The target is a Sel1 repeat family protein from Betaproteobacteria.

Target sequence: MKPRTVFLALAVFASSVVQAAPDDTSCTPEAVAALDARASQGDFRAQFWRGTQLKMGECGAKDIERANSLFRQSAAQAFPPAVHVLGVILRRDGKDGEAIKYFEQSAQLGYQAGFADLGFTYGL

Starting minibinder: MSKEEEKEEIREAIEILKKIKKDLMKAFGEYAAEYFKQKKKDDENWEKLSEEEKKEAEERERIFTKGENSYIYIVWALEQAIKELEELLKQ

In silico complex, binder last:
Amino acid sequence: MKPRTVFLALAVFASSVVQAAPDDTSCTPEAVAALDARASQGDFRAQFWRGTQLKMGECGAKDIERANSLFRQSAAQAFPPAVHVLGVILRRDGKDGEAIKYFEQSAQLGYQAGFADLGFTYGL
Amino acid sequence: MSKEEEKEEIREAIEILKKIKKDLMKAFGEYAAEYFKQKKKDDENWEKLSEEEKKEAEERERIFTKGENSYIYIVWALEQAIKELEELLKQ
């Protein structure tokens, strides 16, 4: 495997991650405030990560209602990871029929691994 | 470097990213299987768990959920990178 080929693969992948906007998800007050402000302004990537923090009570108190609201706002902007996360939330709540609709939607939006995750990760 | 040599390098990069994606999905699937086995035991025995054991179960769930959301994001980003490289081959 050529070092130049590995660098090309990593550079393209890093570019895709950077296009997702660097989301400082650290728990410093400045990082939390910045992420929260971006989420409130409609940044769908910030909505995804801030929703994750709130769901888990990371960097503060757990707030499930607001977390789900942020995931829905991000999904309404067709962000495929957020659409898929809504499906994961529903499946964890035992609502498999509803969850499948979100997994299908995330795959249609370009997250093709979403069907594999459904069959492999949650078919246990 | 000729155009064909550039395209071969792009094909090799695509295969690297596909292997990373496949290996990551397998590793996360194994982790998720272990997590859900433990969660099933915890849920079935919830009334018998001490407060410390309940806190440990909640911490495992917190860690797993963040890891799961990160995994979803990273796999999606890998798919976008593969798609970008595949578009370059069409030029």
């Amino acid at each position: 495997m050529k070092p130049r080929t590995v660098f090309l693969a990593l550079a393209v992948f890093a570019s895709s991650v950077v296009q997702a906007a660097p989301d400082d998800t650290s728990c410093t007050p400045e990082a939390v405030a910045a992420l929260d402000a971006r989420a409130s302004q409609g940044d769908f990537r910030a909505q995804f990560w801030r929703g994750t923090q709130l769901k888990m009570g990371e960097c503060g108190a757990k707030d499930i209602e607001r977390a789900n609201s942020l995931f829905r706002q991000s999904a309404a902007q067709a962000f495929p990871p957020a659409v898929h996360v809504l499906g994961v939330i529903l499946r964890r709540d035992g609502k498999d029929g509803e969850a499948i609709k979100y997994f299908e939607q995330s795959a249609q939006l370009g997250y093709q691994a979403g069907f594999a995750d459904l069959g492999f990760t949650y078919g246990l | 470097m000729s155009k064909e040599e550039e395209k071969e390098e792009i094909r090799e990069a695509i295969e690297i990213l596909k292997k990373i994606k496949k290996d990551l999905m397998k590793a996360f699937g194994e982790y998720a299987a272990e997590y859900f086995k433990q969660k099933k035991k915890d849920d079935e025995n919830w009334e018998k768990l001490s407060e410390e054991e309940k806190k440990e179960a909640e911490e495992r769930e917190r860690i797993f959920t963040k890891g799961e959301n990160s995994y979803i994001y990273i796999v999606w980003a890998l798919e976008q990178a593969i798609k970008e490289l595949e578009e370059l081959l069409k030029q």

All structures and binding outcomes here are computational predictions, not measurements.

## Trial 1: Y71W and I74T

What do Y71W and I74T do in the binder's second helix?

Result: The ranking is about level, so the starting design stays. Binder Y71 only grazes target Y111 and D117, and the larger tryptophan merely brushes Y111. T74 sits closer against target F13, and binder I72 gains a backbone hydrogen bond to target Y111, with no clear net benefit.

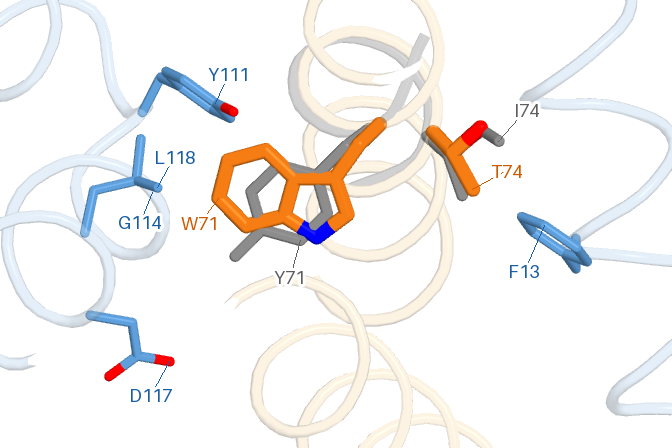
Y71W and I74T near target F13, Y111 and D117, with old side chains gray, new ones orange and target residues blue. Only one of the repeated predictions is pictured each time, with dashes for its possible hydrogen bonds; a bond that most other predictions lack is treated as absent in the text.

## Trial 2: T65I and E79L

What if T65I and E79L make the second helix more hydrophobic?

Result: The modelled interface improves, and both changes carry forward. Binder I65 keeps threonine's contact with target M56 and adds K55. L79 still touches target Y111 but gives up glutamate's hydrogen bonds to the backbone of Q112 and A113. Extra nonpolar contact at 65 may outweigh that loss, though neither change is tested alone.

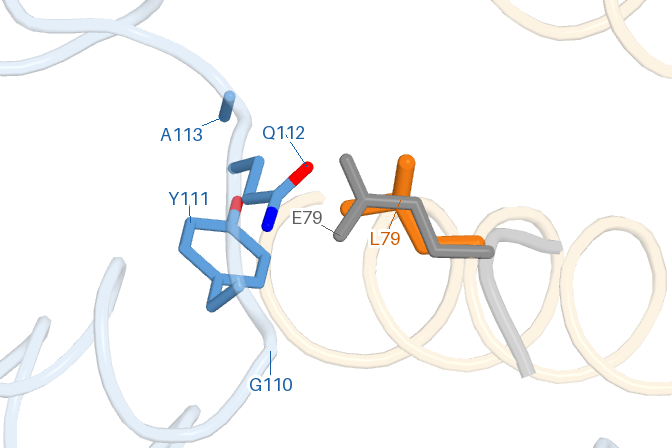
E79L beside target Y111, Q112 and A113.

## Trial 3: F64P

How does the second helix respond to F64P?

Result: The design ranks far lower. Both residues barely reach target R92, but binder N69 loses contact with target F48, and binder I74 with target F13. Proline lacks the backbone NH that helices use for hydrogen bonding, so it probably distorts this one.

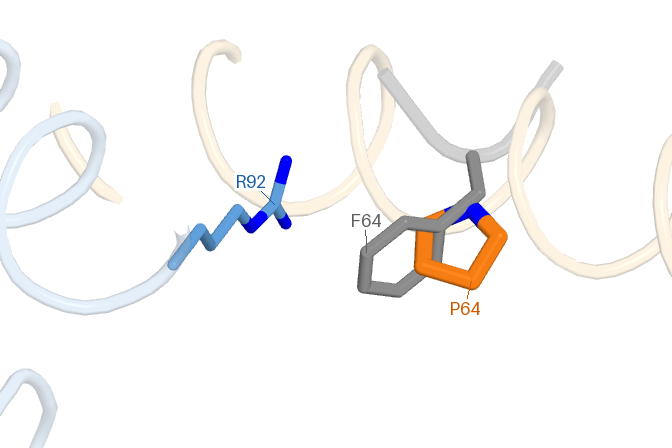
F64P near target R92.

## Trial 4: W76S

What happens when W76S puts a small polar residue in the second helix?

Result: This is a far poorer predicted binder. Binder W76 lies against target F79, P80, P81 and Y111, whereas the serine variant cannot be placed reliably. Serine is probably too small and polar to cover that patch of rings.

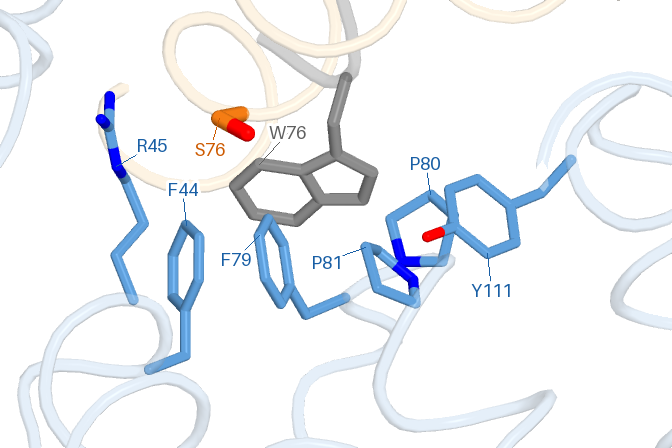
W76S with target F79, P80, P81 and Y111.

## Trial 5: I72H

One helical turn away, what does I72H do?

Result: The calculation disfavors it. Histidine keeps isoleucine's contacts with target P81, H84 and Y111 and adds hydrogen bonding to Y111, while binder I74 loses target F13. The new bonds may not repay the cost of burying a polar ring.

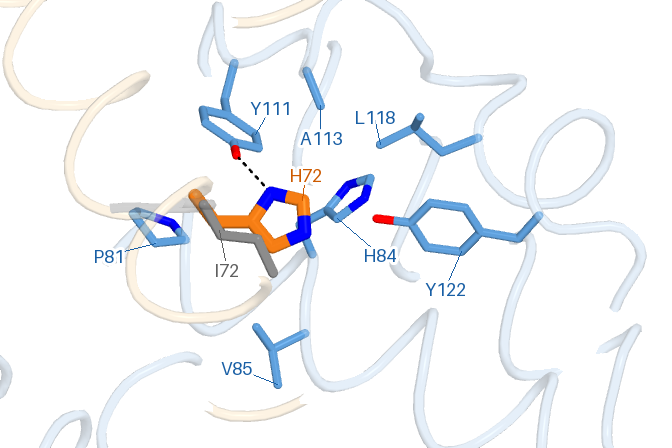
I72H among target P81, H84 and Y111.

## Trial 6: R62I and L78Y

How do R62I and L78Y, well apart on the second helix, fare together?

Result: They rank far below the best design so far. Binder R62 rests on target M56 and binder L78 on target F13 beforehand; afterward, no dependable binding arrangement emerges. The contacts cannot say which change is responsible.

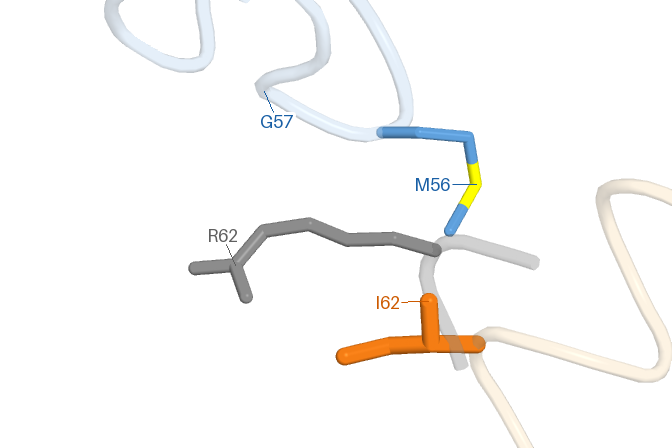
R62I near target M56 and G57.

## Trial 7: K66R and W76L

What about K66R, which preserves charge, with W76L, which preserves hydrophobicity?

Result: The pair is strongly disfavored. Binder K66 normally forms a salt bridge with target E58, and binder W76 covers the patch around target P80, but the variant's placement is uncertain. Given W76S, losing the broad ring is the likelier cause, although K66R may contribute.

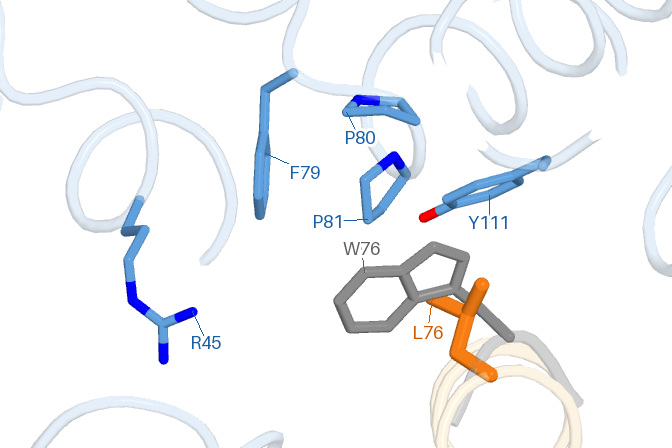
W76L with target F79, P80, P81 and Y111.

## Trial 8: I65F and W76F

How does phenylalanine do at two interface positions, through I65F and W76F?

Result: The modelled interface deteriorates. Binder F65 keeps target K55 and M56 and adds T52 and F71, while F76 touches the same residues as tryptophan. The smaller ring may cover them less fully, or F65 may crowd its site; the contacts do not settle it.

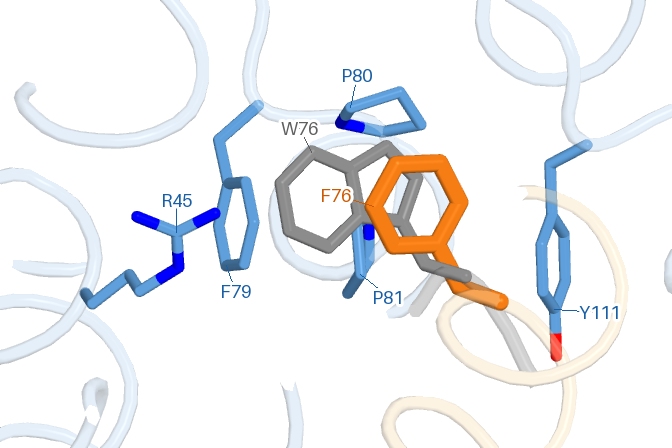
W76F against target F79, P80, P81 and Y111.

## Trial 9: N69Y and L79Q

What follows when N69Y adds a ring to the second helix and L79Q adds an amide?

Result: The design is a better predicted binder, and both changes are kept. Binder N69 touches target F48 and hydrogen-bonds to T52; tyrosine instead spreads across target T52, K55, F71 and V85. Binder Q79 retains target Y111 and hydrogen-bonds to the backbone of G110 and Q112, which leucine's side chain cannot do. Either change, or both, could explain the gain.

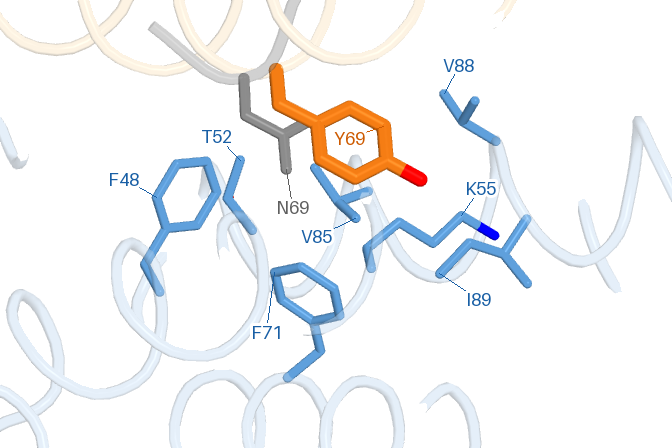
N69Y among target T52, K55, F71 and V85.

## Trial 10: F64Q and Y73L

What is the effect of replacing two second-helix aromatics through F64Q and Y73L?

Result: The variant ranks lower. Position 64 still only skims target R92. Binder L73 keeps target F48 and W49 and picks up A20 and P81, but loses tyrosine's contact with target F79 and its hydrogen bond to R45. That loss seems the likelier cause.

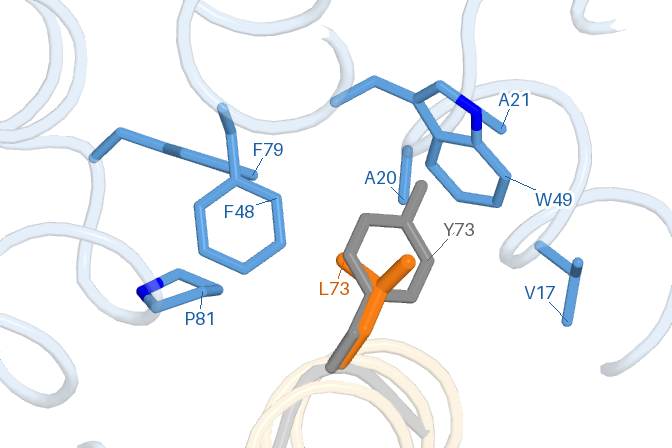
Y73L near target A20, F48, W49 and F79.

## Trial 11: I72F and E84V

How do I72F and E84V play out in the same helix?

Result: Predicted binding is far poorer, with no trustworthy placement. Before the changes, binder I72 nestles among target P81, H84, V85 and Y111, and binder E84 touches target V12. Phenylalanine may be too bulky at 72, though E84V cannot be cleared.

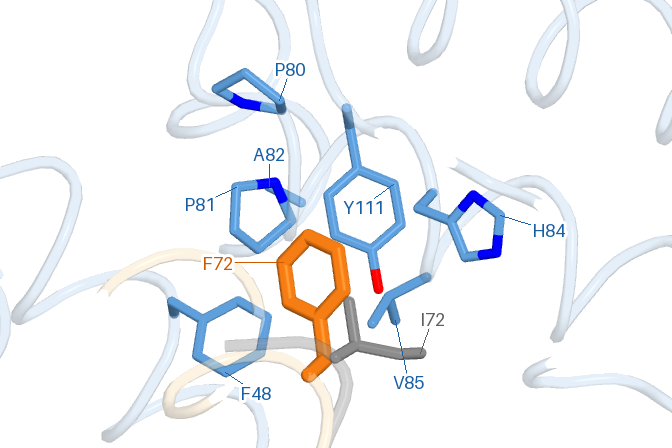
I72F, laid onto the earlier design's pose, among target P81, H84, V85 and Y111.

## Trial 12: I16W and F28V

What do I16W and F28V do in the first helix?

Result: The calculation disfavors them. Tryptophan keeps isoleucine's contacts with target M1 and A9 but trades T5 and V6 for L10. Neither residue at 28 consistently reaches the target. Binder I74 also loses target F13, so the size changes may subtly reposition the helices.

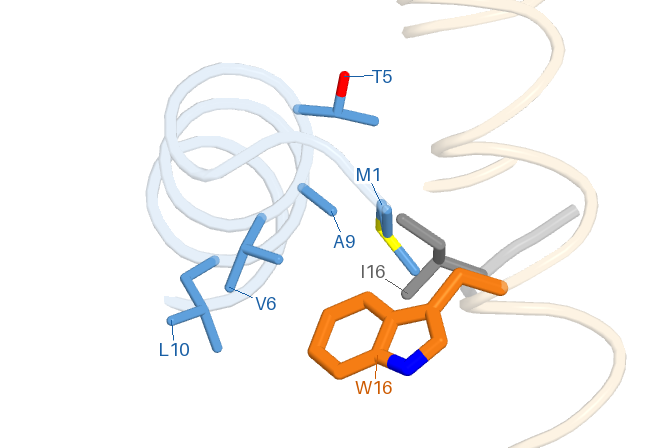
I16W beside target M1, T5, V6, A9 and L10.

## Trial 13: E68M

What if E68M removes a charge from the second helix?

Result: The modelled interface deteriorates sharply. Binder E68's salt bridge with target R92 gives way to a methionine contact with target V88. Binder E61 pairs with that arginine instead, while contacts with target M56, K55 and F79 are lost elsewhere. The original bridge probably helps align the helix.

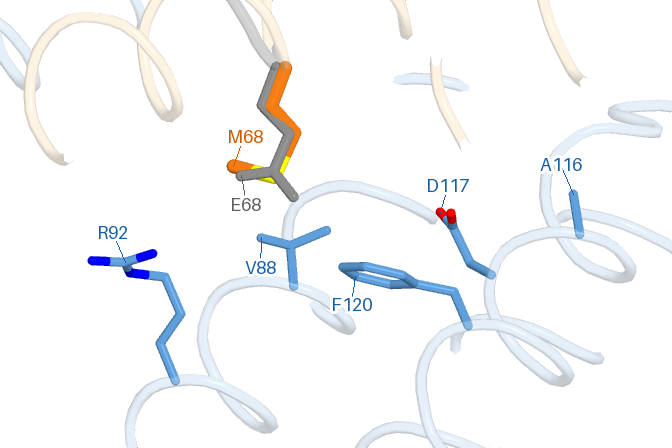
E68M near target V88 and R92.

## Trial 14: A77E

And what if A77E adds a charge to that helix?

Result: The design ranks higher and becomes the best design so far. Glutamate keeps alanine's contact with target F13, reaches V17 and forms a salt bridge with target R45. Binder Y71 also gains contact with target D117. Glutamate seems to suit both parts of its site, with nonpolar carbons for the hydrophobic residues and a charged tip for the arginine.

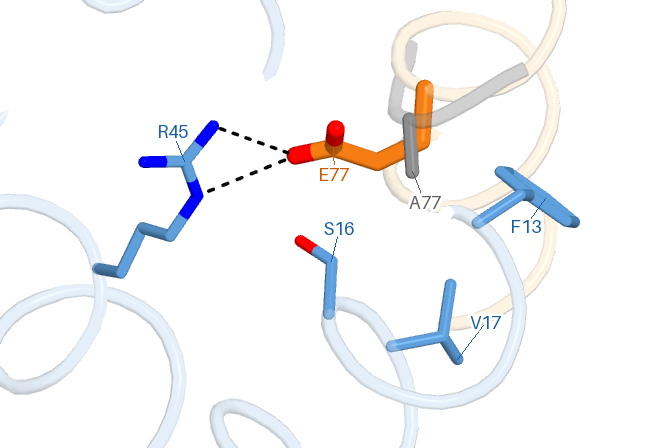
A77E with target F13, V17 and R45.

## Trial 15: A33Y and E77M

How does A33Y in the first helix combine with E77M in the second?

Result: Together they give a poorer predicted binder. Y33 reaches target Y122, which alanine does not, but binder F36 loses that same contact. M77 touches target S16 and V17 while giving up F13 and the R45 salt bridge, a plausible source of the decline.

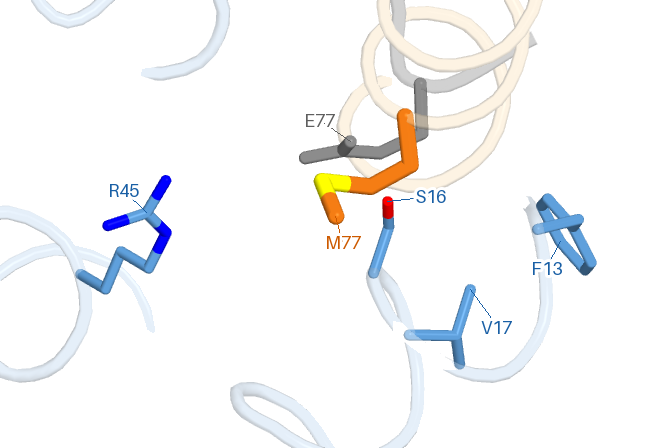
E77M near target F13, S16, V17 and R45.

## Trial 16: E68D and L78E

What comes of shortening one second-helix acid with E68D and adding another with L78E?

Result: The design ranks lower. D68 loses the salt bridge to target R92 and only brushes target V88 and F120, while E78 puts a charge where leucine meets target F13. The binder shifts, losing contacts with target A116, Y122 and V85. Shorter reach, a poorly accommodated charge or both may be responsible.

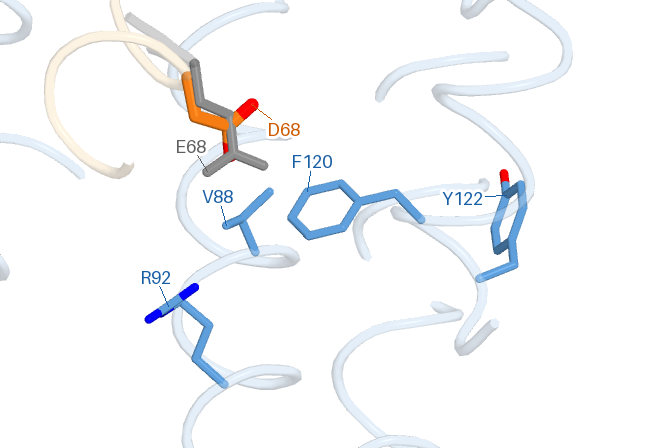
E68D near target V88, R92 and F120.

## What the target wants

The overall best design comes from trial 14. It carries T65I, N69Y, A77E and E79Q relative to the start, ranks far higher and has a confidently predicted interface.

Final sequence: MSKEEEKEEIREAIEILKKIKKDLMKAFGEYAAEYFKQKKKDDENWEKLSEEEKKEAEERERIFIKGEYSYIYIVWELQQAIKELEELLKQ

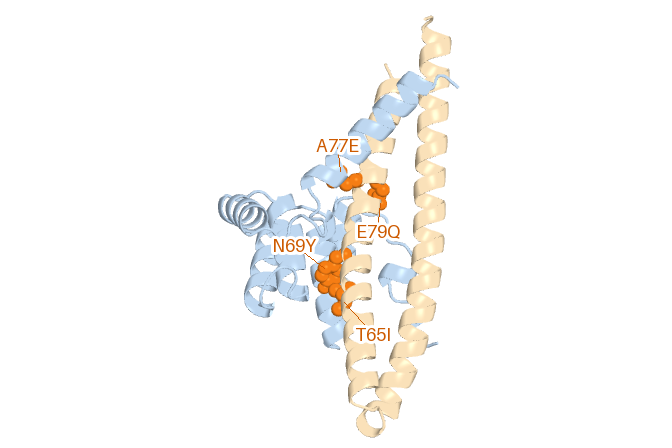
The final complex, with the target pale blue, the binder pale orange and side chains that differ from the start as orange spheres.

The predictions favor an interface carried mainly by the binder's second helix. At its center, they prefer tryptophan at 76 over target F79, P80, P81 and Y111, with a compact, nonpolar isoleucine at 72. Glutamates at 68 and 77 pair with target R92 and R45. Evidence from paired changes also supports isoleucine at 65, tyrosines at 69 and 73, and a glutamine at 79 that hydrogen-bonds to the target backbone.

The calculations disfavor proline within this helix, and designs with smaller residues at 76, rings at 72 or methionine in place of either glutamate. Less certainly, they also argue against shortening the acid at 68 or replacing the leucine at 78 with tyrosine or glutamate.